Replacements in a nanobody against a FAS1-like dehydratase domain

Our target is a FAS1-like dehydratase domain-containing protein from Actinomycetes.

Its sequence: MPLDRTILDVVSPTVVADVERGRIRQFATAIGEDDPVHHDRDAAVAAGHPDVLAPPTFLFGLELENSDVFGDLAAHGVDLATVLHGEQRFRYFADVHAGDTVSFETRYVDTYSKAGGALDFLVRRTTVRRSDEVVAELESVSVIRNPEGTR

The starting nanobody, numbered sequentially along the chain: QVQLQESGGGLEQAGDSLRLSCAASGLTFRIYYDGWFRQAPGKEREFVAYIRSSLGRTYYTNSVKGRFTISRDNAKNTVYLQMNSLKPEDTAVYYCARLEVKLLGSFWEIYAYWGQGTQVTVSS

In silico complex, binder last:
Amino acid sequence: MPLDRTILDVVSPTVVADVERGRIRQFATAIGEDDPVHHDRDAAVAAGHPDVLAPPTFLFGLELENSDVFGDLAAHGVDLATVLHGEQRFRYFADVHAGDTVSFETRYVDTYSKAGGALDFLVRRTTVRRSDEVVAELESVSVIRNPEGTR
Amino acid sequence: QVQLQESGGGLEQAGDSLRLSCAASGLTFRIYYDGWFRQAPGKEREFVAYIRSSLGRTYYTNSVKGRFTISRDNAKNTVYLQMNSLKPEDTAVYYCARLEVKLLGSFWEIYAYWGQGTQVTVSS
Repeated sequence: MPLDRTILDVVSPTVVADVERGRIRQFATAIGEDDPVHHDRDAAVAAGHPDVLAPPTFLFGLELENSDVFGDLAAHGVDLATVLHGEQRFRYFADVHAGDTVSFETRYVDTYSKAGGALDFLVRRTTVRRSDEVVAELESVSVIRNPEGTR
Repeated sequence: QVQLQESGGGLEQAGDSLRLSCAASGLTFRIYYDGWFRQAPGKEREFVAYIRSSLGRTYYTNSVKGRFTISRDNAKNTVYLQMNSLKPEDTAVYYCARLEVKLLGSFWEIYAYWGQGTQVTVSS
């Protein structure tokens, strides 16, 4: 069945996560980011940061580990095995560092079909806050294969 | 690379119980769901239940809520489906799956690994 537009009415719980130095180091290593500001607290402090700096795409992984967007899809009748992939875009307003606590507030903003209904798309936006300050906006597009896609 | 092996299928009477097991081996990622799916003859595969790896949250299709329970033994890397109050409509091949979320910079993919399936037959 194609994705029903009532998913746009889903209210996702706001989730909170701690930004941990070890997690930043693991992520930076995994993506080949070698700048010491992402690995070594003393180097980051010498460069003017309060602690190890999270690389730009770090928040994406942290969002996925702590939010349950796939649970929202499952609750809305989506067979998760039909979810192919997603792409995420980032708009940053402030640096994020080890020791921060951030919140993720997600809303579903659009859904549409392509390829004669064979593919459904779900667009979500996530506001990332440190306390009351917005530090980033994330936009994720999920691609879902619809084997009944003749609409 | 993940390999999955189901066991525990069989023939049961309506109202009886059955427990399916799925042993997983191989490398895995931090974010994944273990799940059970089923396919009855002439029907599309349908999701039955999921369990999220790190959060332990569970999800069920409506027709099995209150009757089926998914659980996981992390030490054995094994997921279970306890099926109580079986109905003839539960007759299907049951597949274990692991859905891994792989992060690729600004992109993510879901990789699905499937078991070979185990037959569950429920007679009235």

The structures and binding effects here may be plausible, but all are computed rather than measured.

We begin with R30→Q and S54→R in the binder. R30 forms a salt bridge with target E65 near the like-charged R23, while S54 only brushes E65. The variant gives parity in predicted affinity. Q30 has no lasting contact, and R54 lands near target R23, so one repulsion may simply replace another. The starting design remains the current lead.

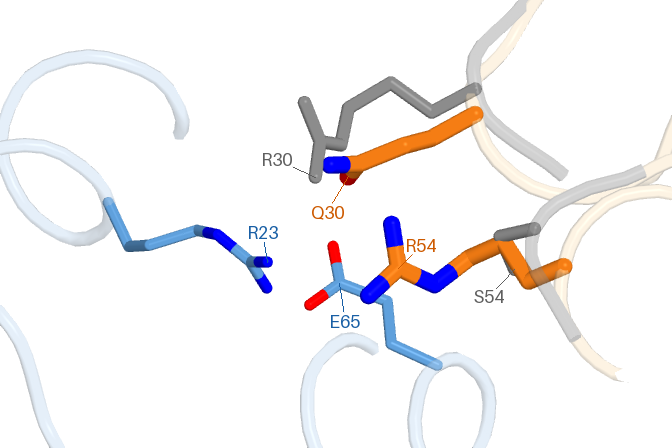
R30→Q and S54→R near target R23 and E65, with old side chains gray, new ones orange and target residues blue. Only one of the repeated predictions is pictured each time, with dashes for its possible hydrogen bonds; a bond that most other predictions lack is treated as absent in the text.

Next come Y33→W and G105→W. Y33 hydrogen-bonds to target D68 and rests against F70, and G105 grazes target T57. Per the model, the pair probably lowers affinity. W33 touches target F70 and L80, and W105 reaches the target's I31, but the added bulk apparently cannot repay the lost hydrogen bonds, including the one to D68.

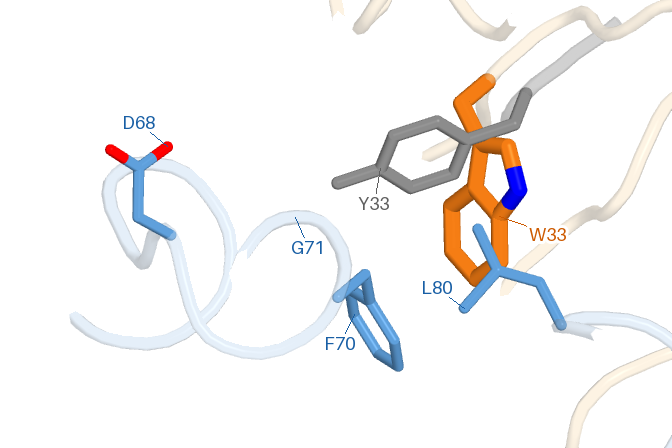
Y33→W with target D68, F70, G71 and L80.

Now take I31→L, Y33→R and S106→G. Binder I31 lies against target L64 and E65, Y33 meets target D68 and F70, and S106 pairs backbones with target Q88. With these in place, the binder is predicted to fall far short of the current lead. No reliable pose emerges, so contacts cannot tell us why.

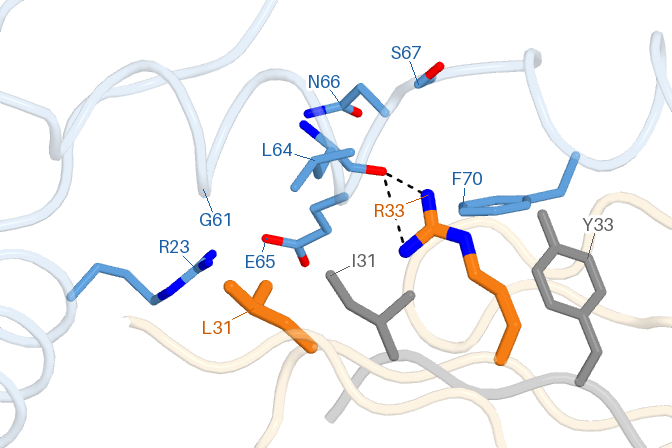
Y33→R and I31→L among target L64, E65 and F70.

This trial combines Y50→I, R57→K and L103→F. Y50 touches target A74 and L80 and bonds to the L80 backbone, R57 skims target D68, and L103 meets target F60. The computed verdict is neutral for binding. I50 keeps the packing without the hydrogen bond, while F103 spreads across target F27, F60, G61 and L64. A loss and a gain may cancel, and we keep the current lead.

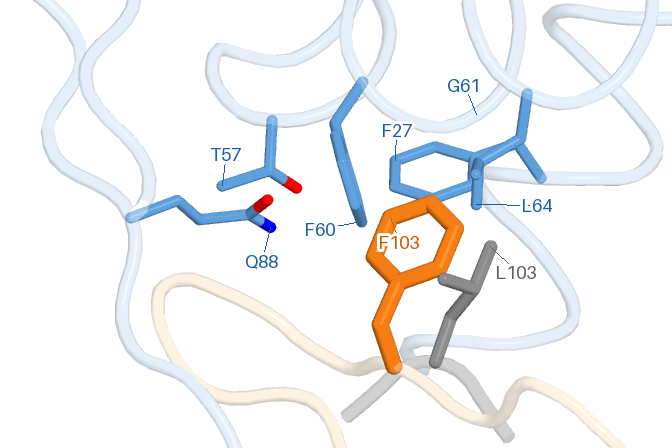
L103→F with target F27, F60, G61 and L64.

Consider S106→A and F107→Y, both in CDR3. S106 has its backbone bond to target Q88, and F107 lies along target H85, G86 and E87. The pair is predicted to make the nanobody bind better, and both enter the current lead. A106 now touches target F90, while Y107 keeps only H85. A methyl group plausibly suits that aromatic neighbor, though backbone bonds are lost and neither replacement is tested alone.

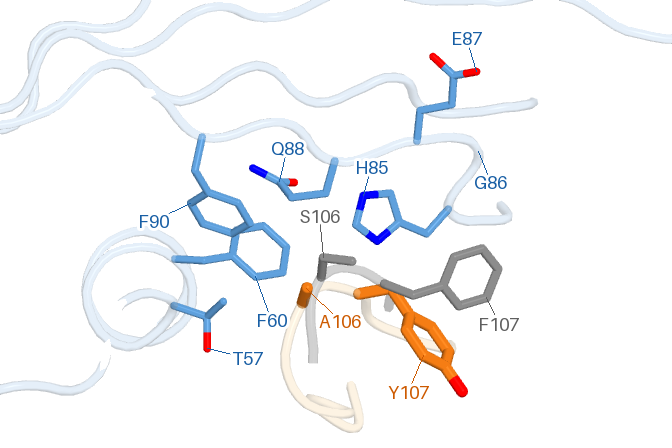
S106→A and F107→Y beside target H85, Q88 and F90.

From there we try Y33→N, Y59→P and Y107→H. Y33 and Y59 both hydrogen-bond to target D68, the former also covering F70 and L80, the latter G71, A74 and A75. Y107 rests on target H85. If tested, this variant is expected to come out far behind the current lead. N33 and H107 hardly reach the target, and P59 keeps only G71. Losing so much aromatic surface along with the D68 bonds is the likely cost.

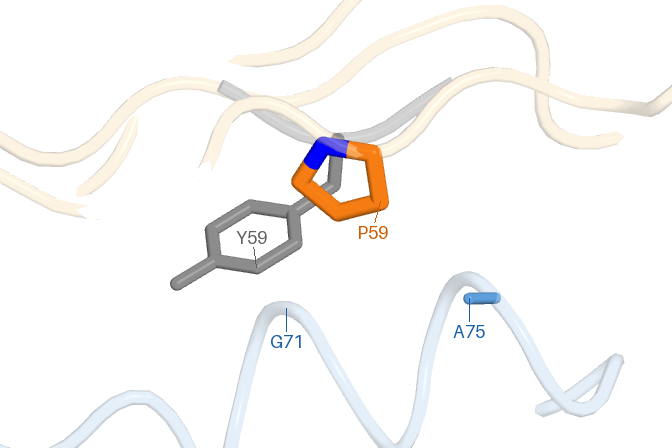
Y59→P near target G71 and A75, with the old binder laid onto the new pose.

Next are Y50→T and I110→L. Y50 sits against target A74 and L80, and I110 against target F70. The result is a large loss in predicted affinity. L110 retains F70 and adds target V83, but T50 scarcely reaches A74. Since isoleucine preserves the packing at position 50, threonine may be too small and polar for this patch.

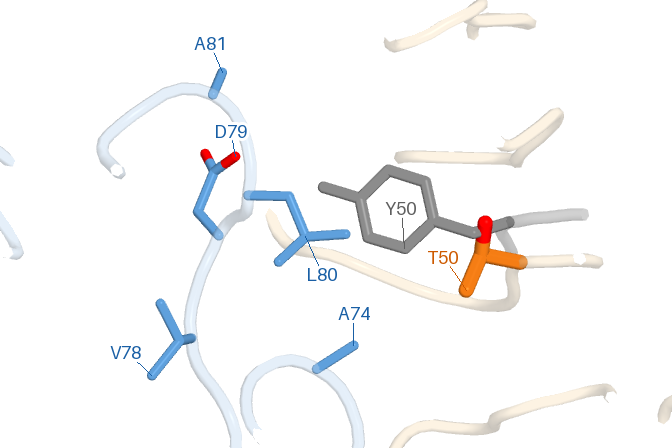
Y50→T with target A74, V78 and L80.

Now we have R30→K, Y59→R and Y107→F. R30 contacts target E65 and R23, Y59 bonds to target D68 and lines the neighboring helix, and Y107 touches target H85. The model suggests that affinity drops. K30 disengages, R59 holds only target G71, and F107 shifts to target E87. Binder R52 also loses its salt bridge to D68, so a disturbed polar network may be responsible.

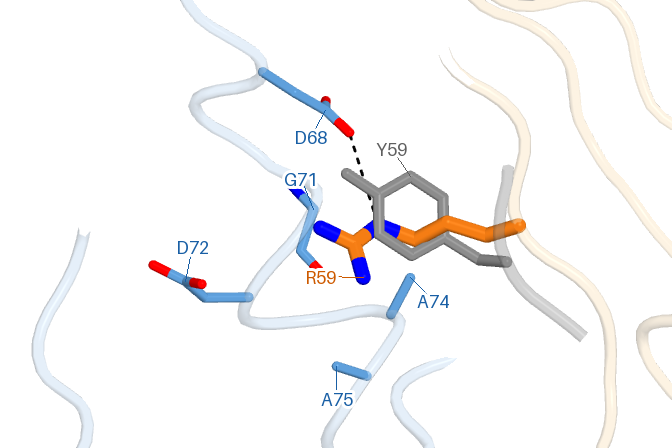
Y59→R with target D68, G71, A74 and A75.

Back in CDR3, we try L103→P and A106→D, where the old residues touch target F60 and F90 respectively. With these in place, the modelled binder underperforms the current lead. P103 still meets F60, and D106 recovers the backbone bond to target Q88 but gives up F90. A charge may be unwelcome beside that ring, or proline may constrain the loop.

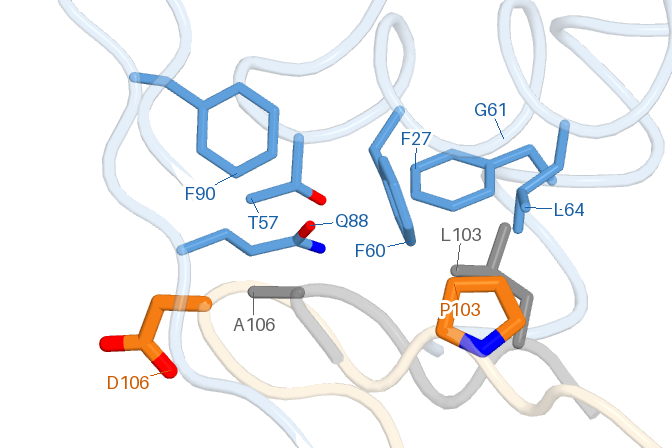
A106→D and L103→P near target F60, Q88 and F90.

Then come Y33→F and R57→S. Y33 hydrogen-bonds to target D68 and the G71 backbone, and R57 leans on D68. The computed verdict is strongly destabilizing for binding. There is no trustworthy pose to inspect. Phenylalanine lacks only the tyrosine hydroxyl, which points to that group, although S57 could contribute.

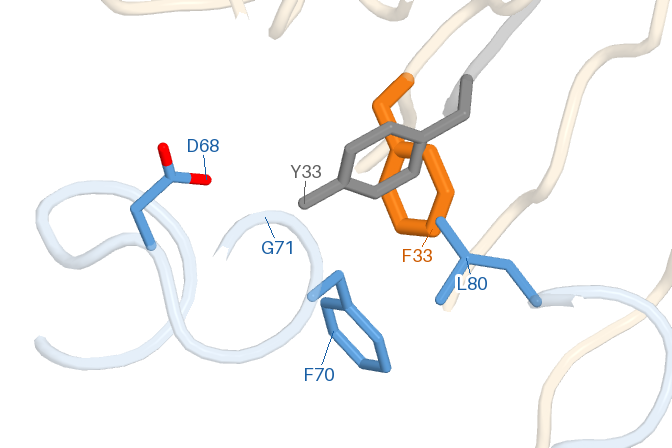
Y33→F beside target D68, F70, G71 and L80.

Take V101→Q and L103→G. V101 contacts target F70, and L103 target F60. The pair is predicted to make the nanobody bind far worse. The model cannot place it with any certainty, but these target rings presumably need nonpolar partners, which a polar amide and a glycine fail to supply.

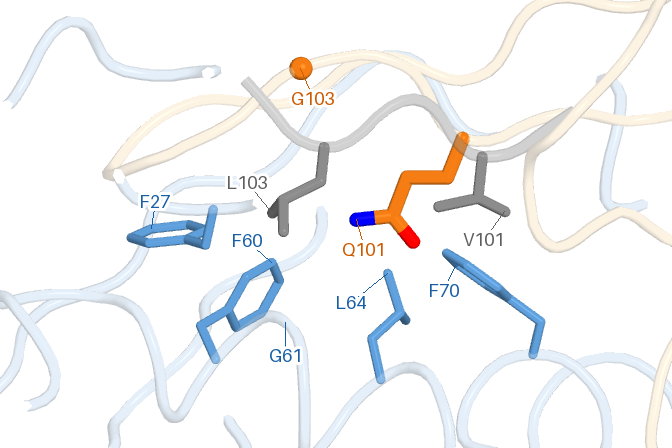
V101→Q and L103→G with target F60, L64 and F70.

Now consider F29→S and A112→G, where neither old residue has a persistent target contact. If tested, this variant is expected to come out ahead, and it becomes the current lead. The new residues make no lasting contact either, though binder F47 now meets target G77. The contacts do not really explain the result; the loops may settle differently.

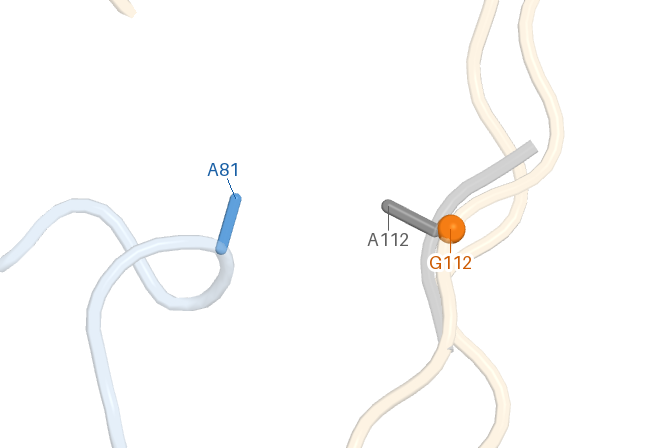
A112→G near target A81.

The next trial has R57→N, L99→F and G105→V. R57 now only brushes target D68, L99 touches target L80 and A81, and G105 grazes target T57 and F60. The variant brings a gain in predicted affinity, and all three join the current lead. N57 settles against D68, F99 adds target D79, and V105 reaches the target's I31. A better-filled interface is a plausible reason, with no single replacement isolated.

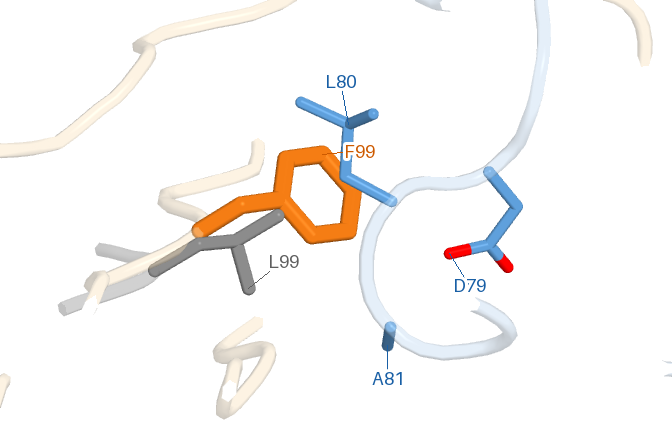
L99→F with target D79, L80 and A81.

We turn to Y33→A and F99→T. Y33 engages target D68, F70 and L80, while F99 covers target D79 through A81. Per the model, affinity probably falls sharply. No dependable pose results, and my inference is that removing both rings hollows out the packing around L80.

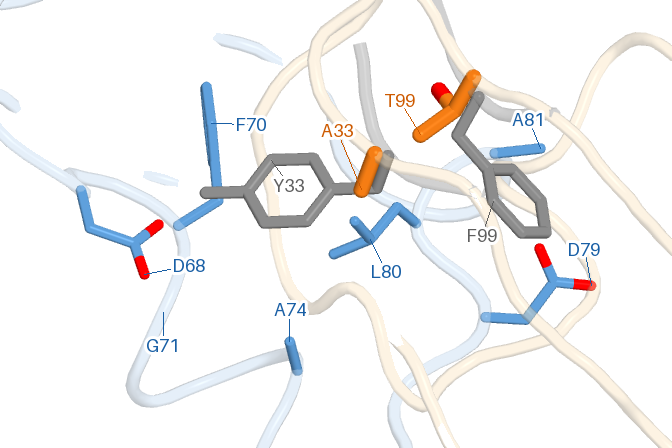
Y33→A and F99→T near target D68, F70 and L80, with the variant laid onto the earlier design's pose.

Next are R52→G and F99→S. R52 forms a salt bridge with target D68 and bonds to the L64 and S67 backbones, and F99 covers target D79 through A81. With this pair, the binder is predicted to trail the current lead badly. Its placement is unresolved, but it likely misses the charged anchor, the aromatic packing, or both.

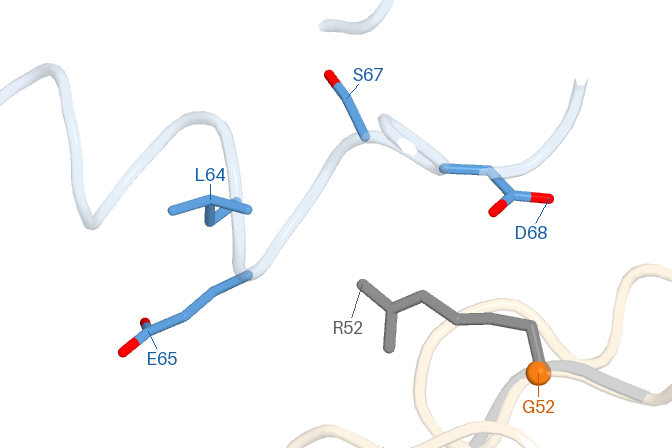
R52→G near target L64, S67 and D68, with the variant laid onto the earlier design's pose.

Now take A106→H, Y107→L and I110→M. The old residues touch, in order, target F90, H85, and F70 with L80. The computed verdict is destabilizing for binding. Each new residue keeps the same partners, and binder F99 loses target D79. These contacts explain little, though the shapes may fit less well.

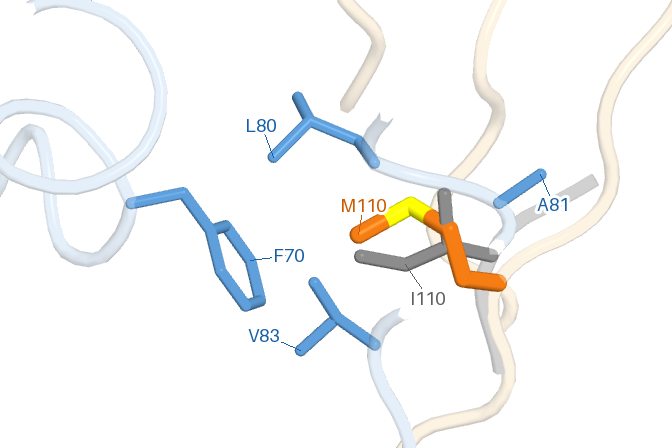
I110→M with target F70, L80, A81 and V83.

Consider I31→S, V101→L and Y107→K. Binder I31 rests on target L64 and E65, V101 on target F70, and Y107 on target H85. Together, the replacements are predicted to make binding far worse. S31 hardly reaches its partners, L101 adds L64, and K107 stays on H85. Binder W108 also loses L64, so disrupted packing around that target leucine may be the cause.

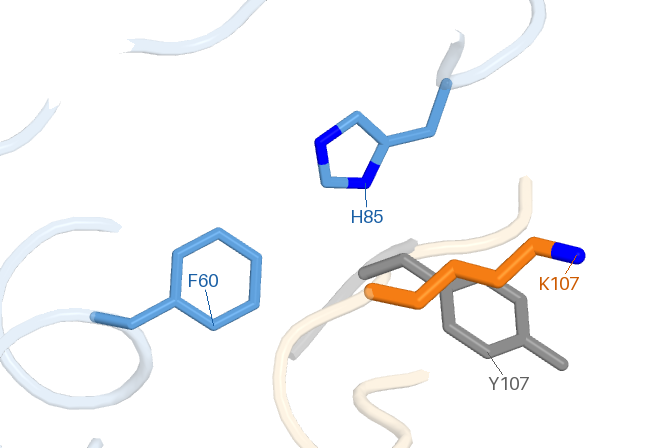
Y107→K beside target F60 and H85.

The best design overall carries F29→S, R57→N, L99→F, G105→V, S106→A, F107→Y and A112→G. It has a confidently modelled interface and is predicted to bind far better than the start.

Its sequence: QVQLQESGGGLEQAGDSLRLSCAASGLTSRIYYDGWFRQAPGKEREFVAYIRSSLGNTYYTNSVKGRFTISRDNAKNTVYLQMNSLKPEDTAVYYCARFEVKLLVAYWEIYGYWGQGTQVTVSS

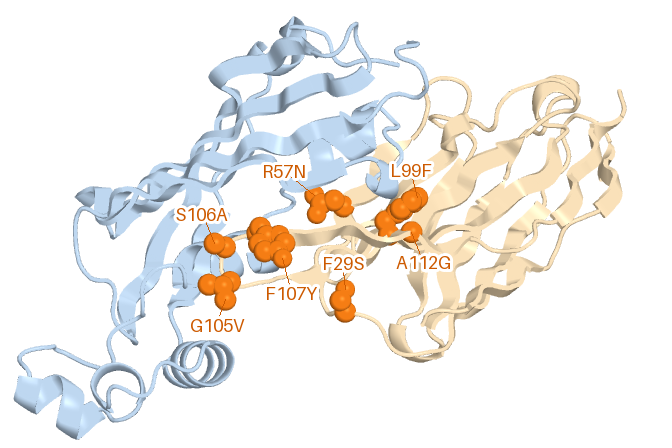
The whole final complex, with the target pale blue, the binder pale orange and side chains that differ from the start as orange spheres.

So what does this target want? Because the replacements come in groups, each positional lesson is an inference. The predictions favor a polar network around target D68, with binder R52 supplying the charge and Y33 and Y59 the hydroxyls. Beside it they favor substantial nonpolar side chains: binder Y50 and F99 around target L80, binder I31 on target L64, and binder V101, L103, W108 and I110 over the target's F60 and F70. At the edge they favor valine at binder position 105, a small alanine at 106 facing target F90, and tyrosine at 107 against target H85.

They argue against replacing Y33, stripping target D68 of its partners, or putting small or polar residues at binder positions 31, 50, 99, 101 and 103. Extra bulk alone is no guarantee either: the predictions favor added packing that leaves the D68 network intact.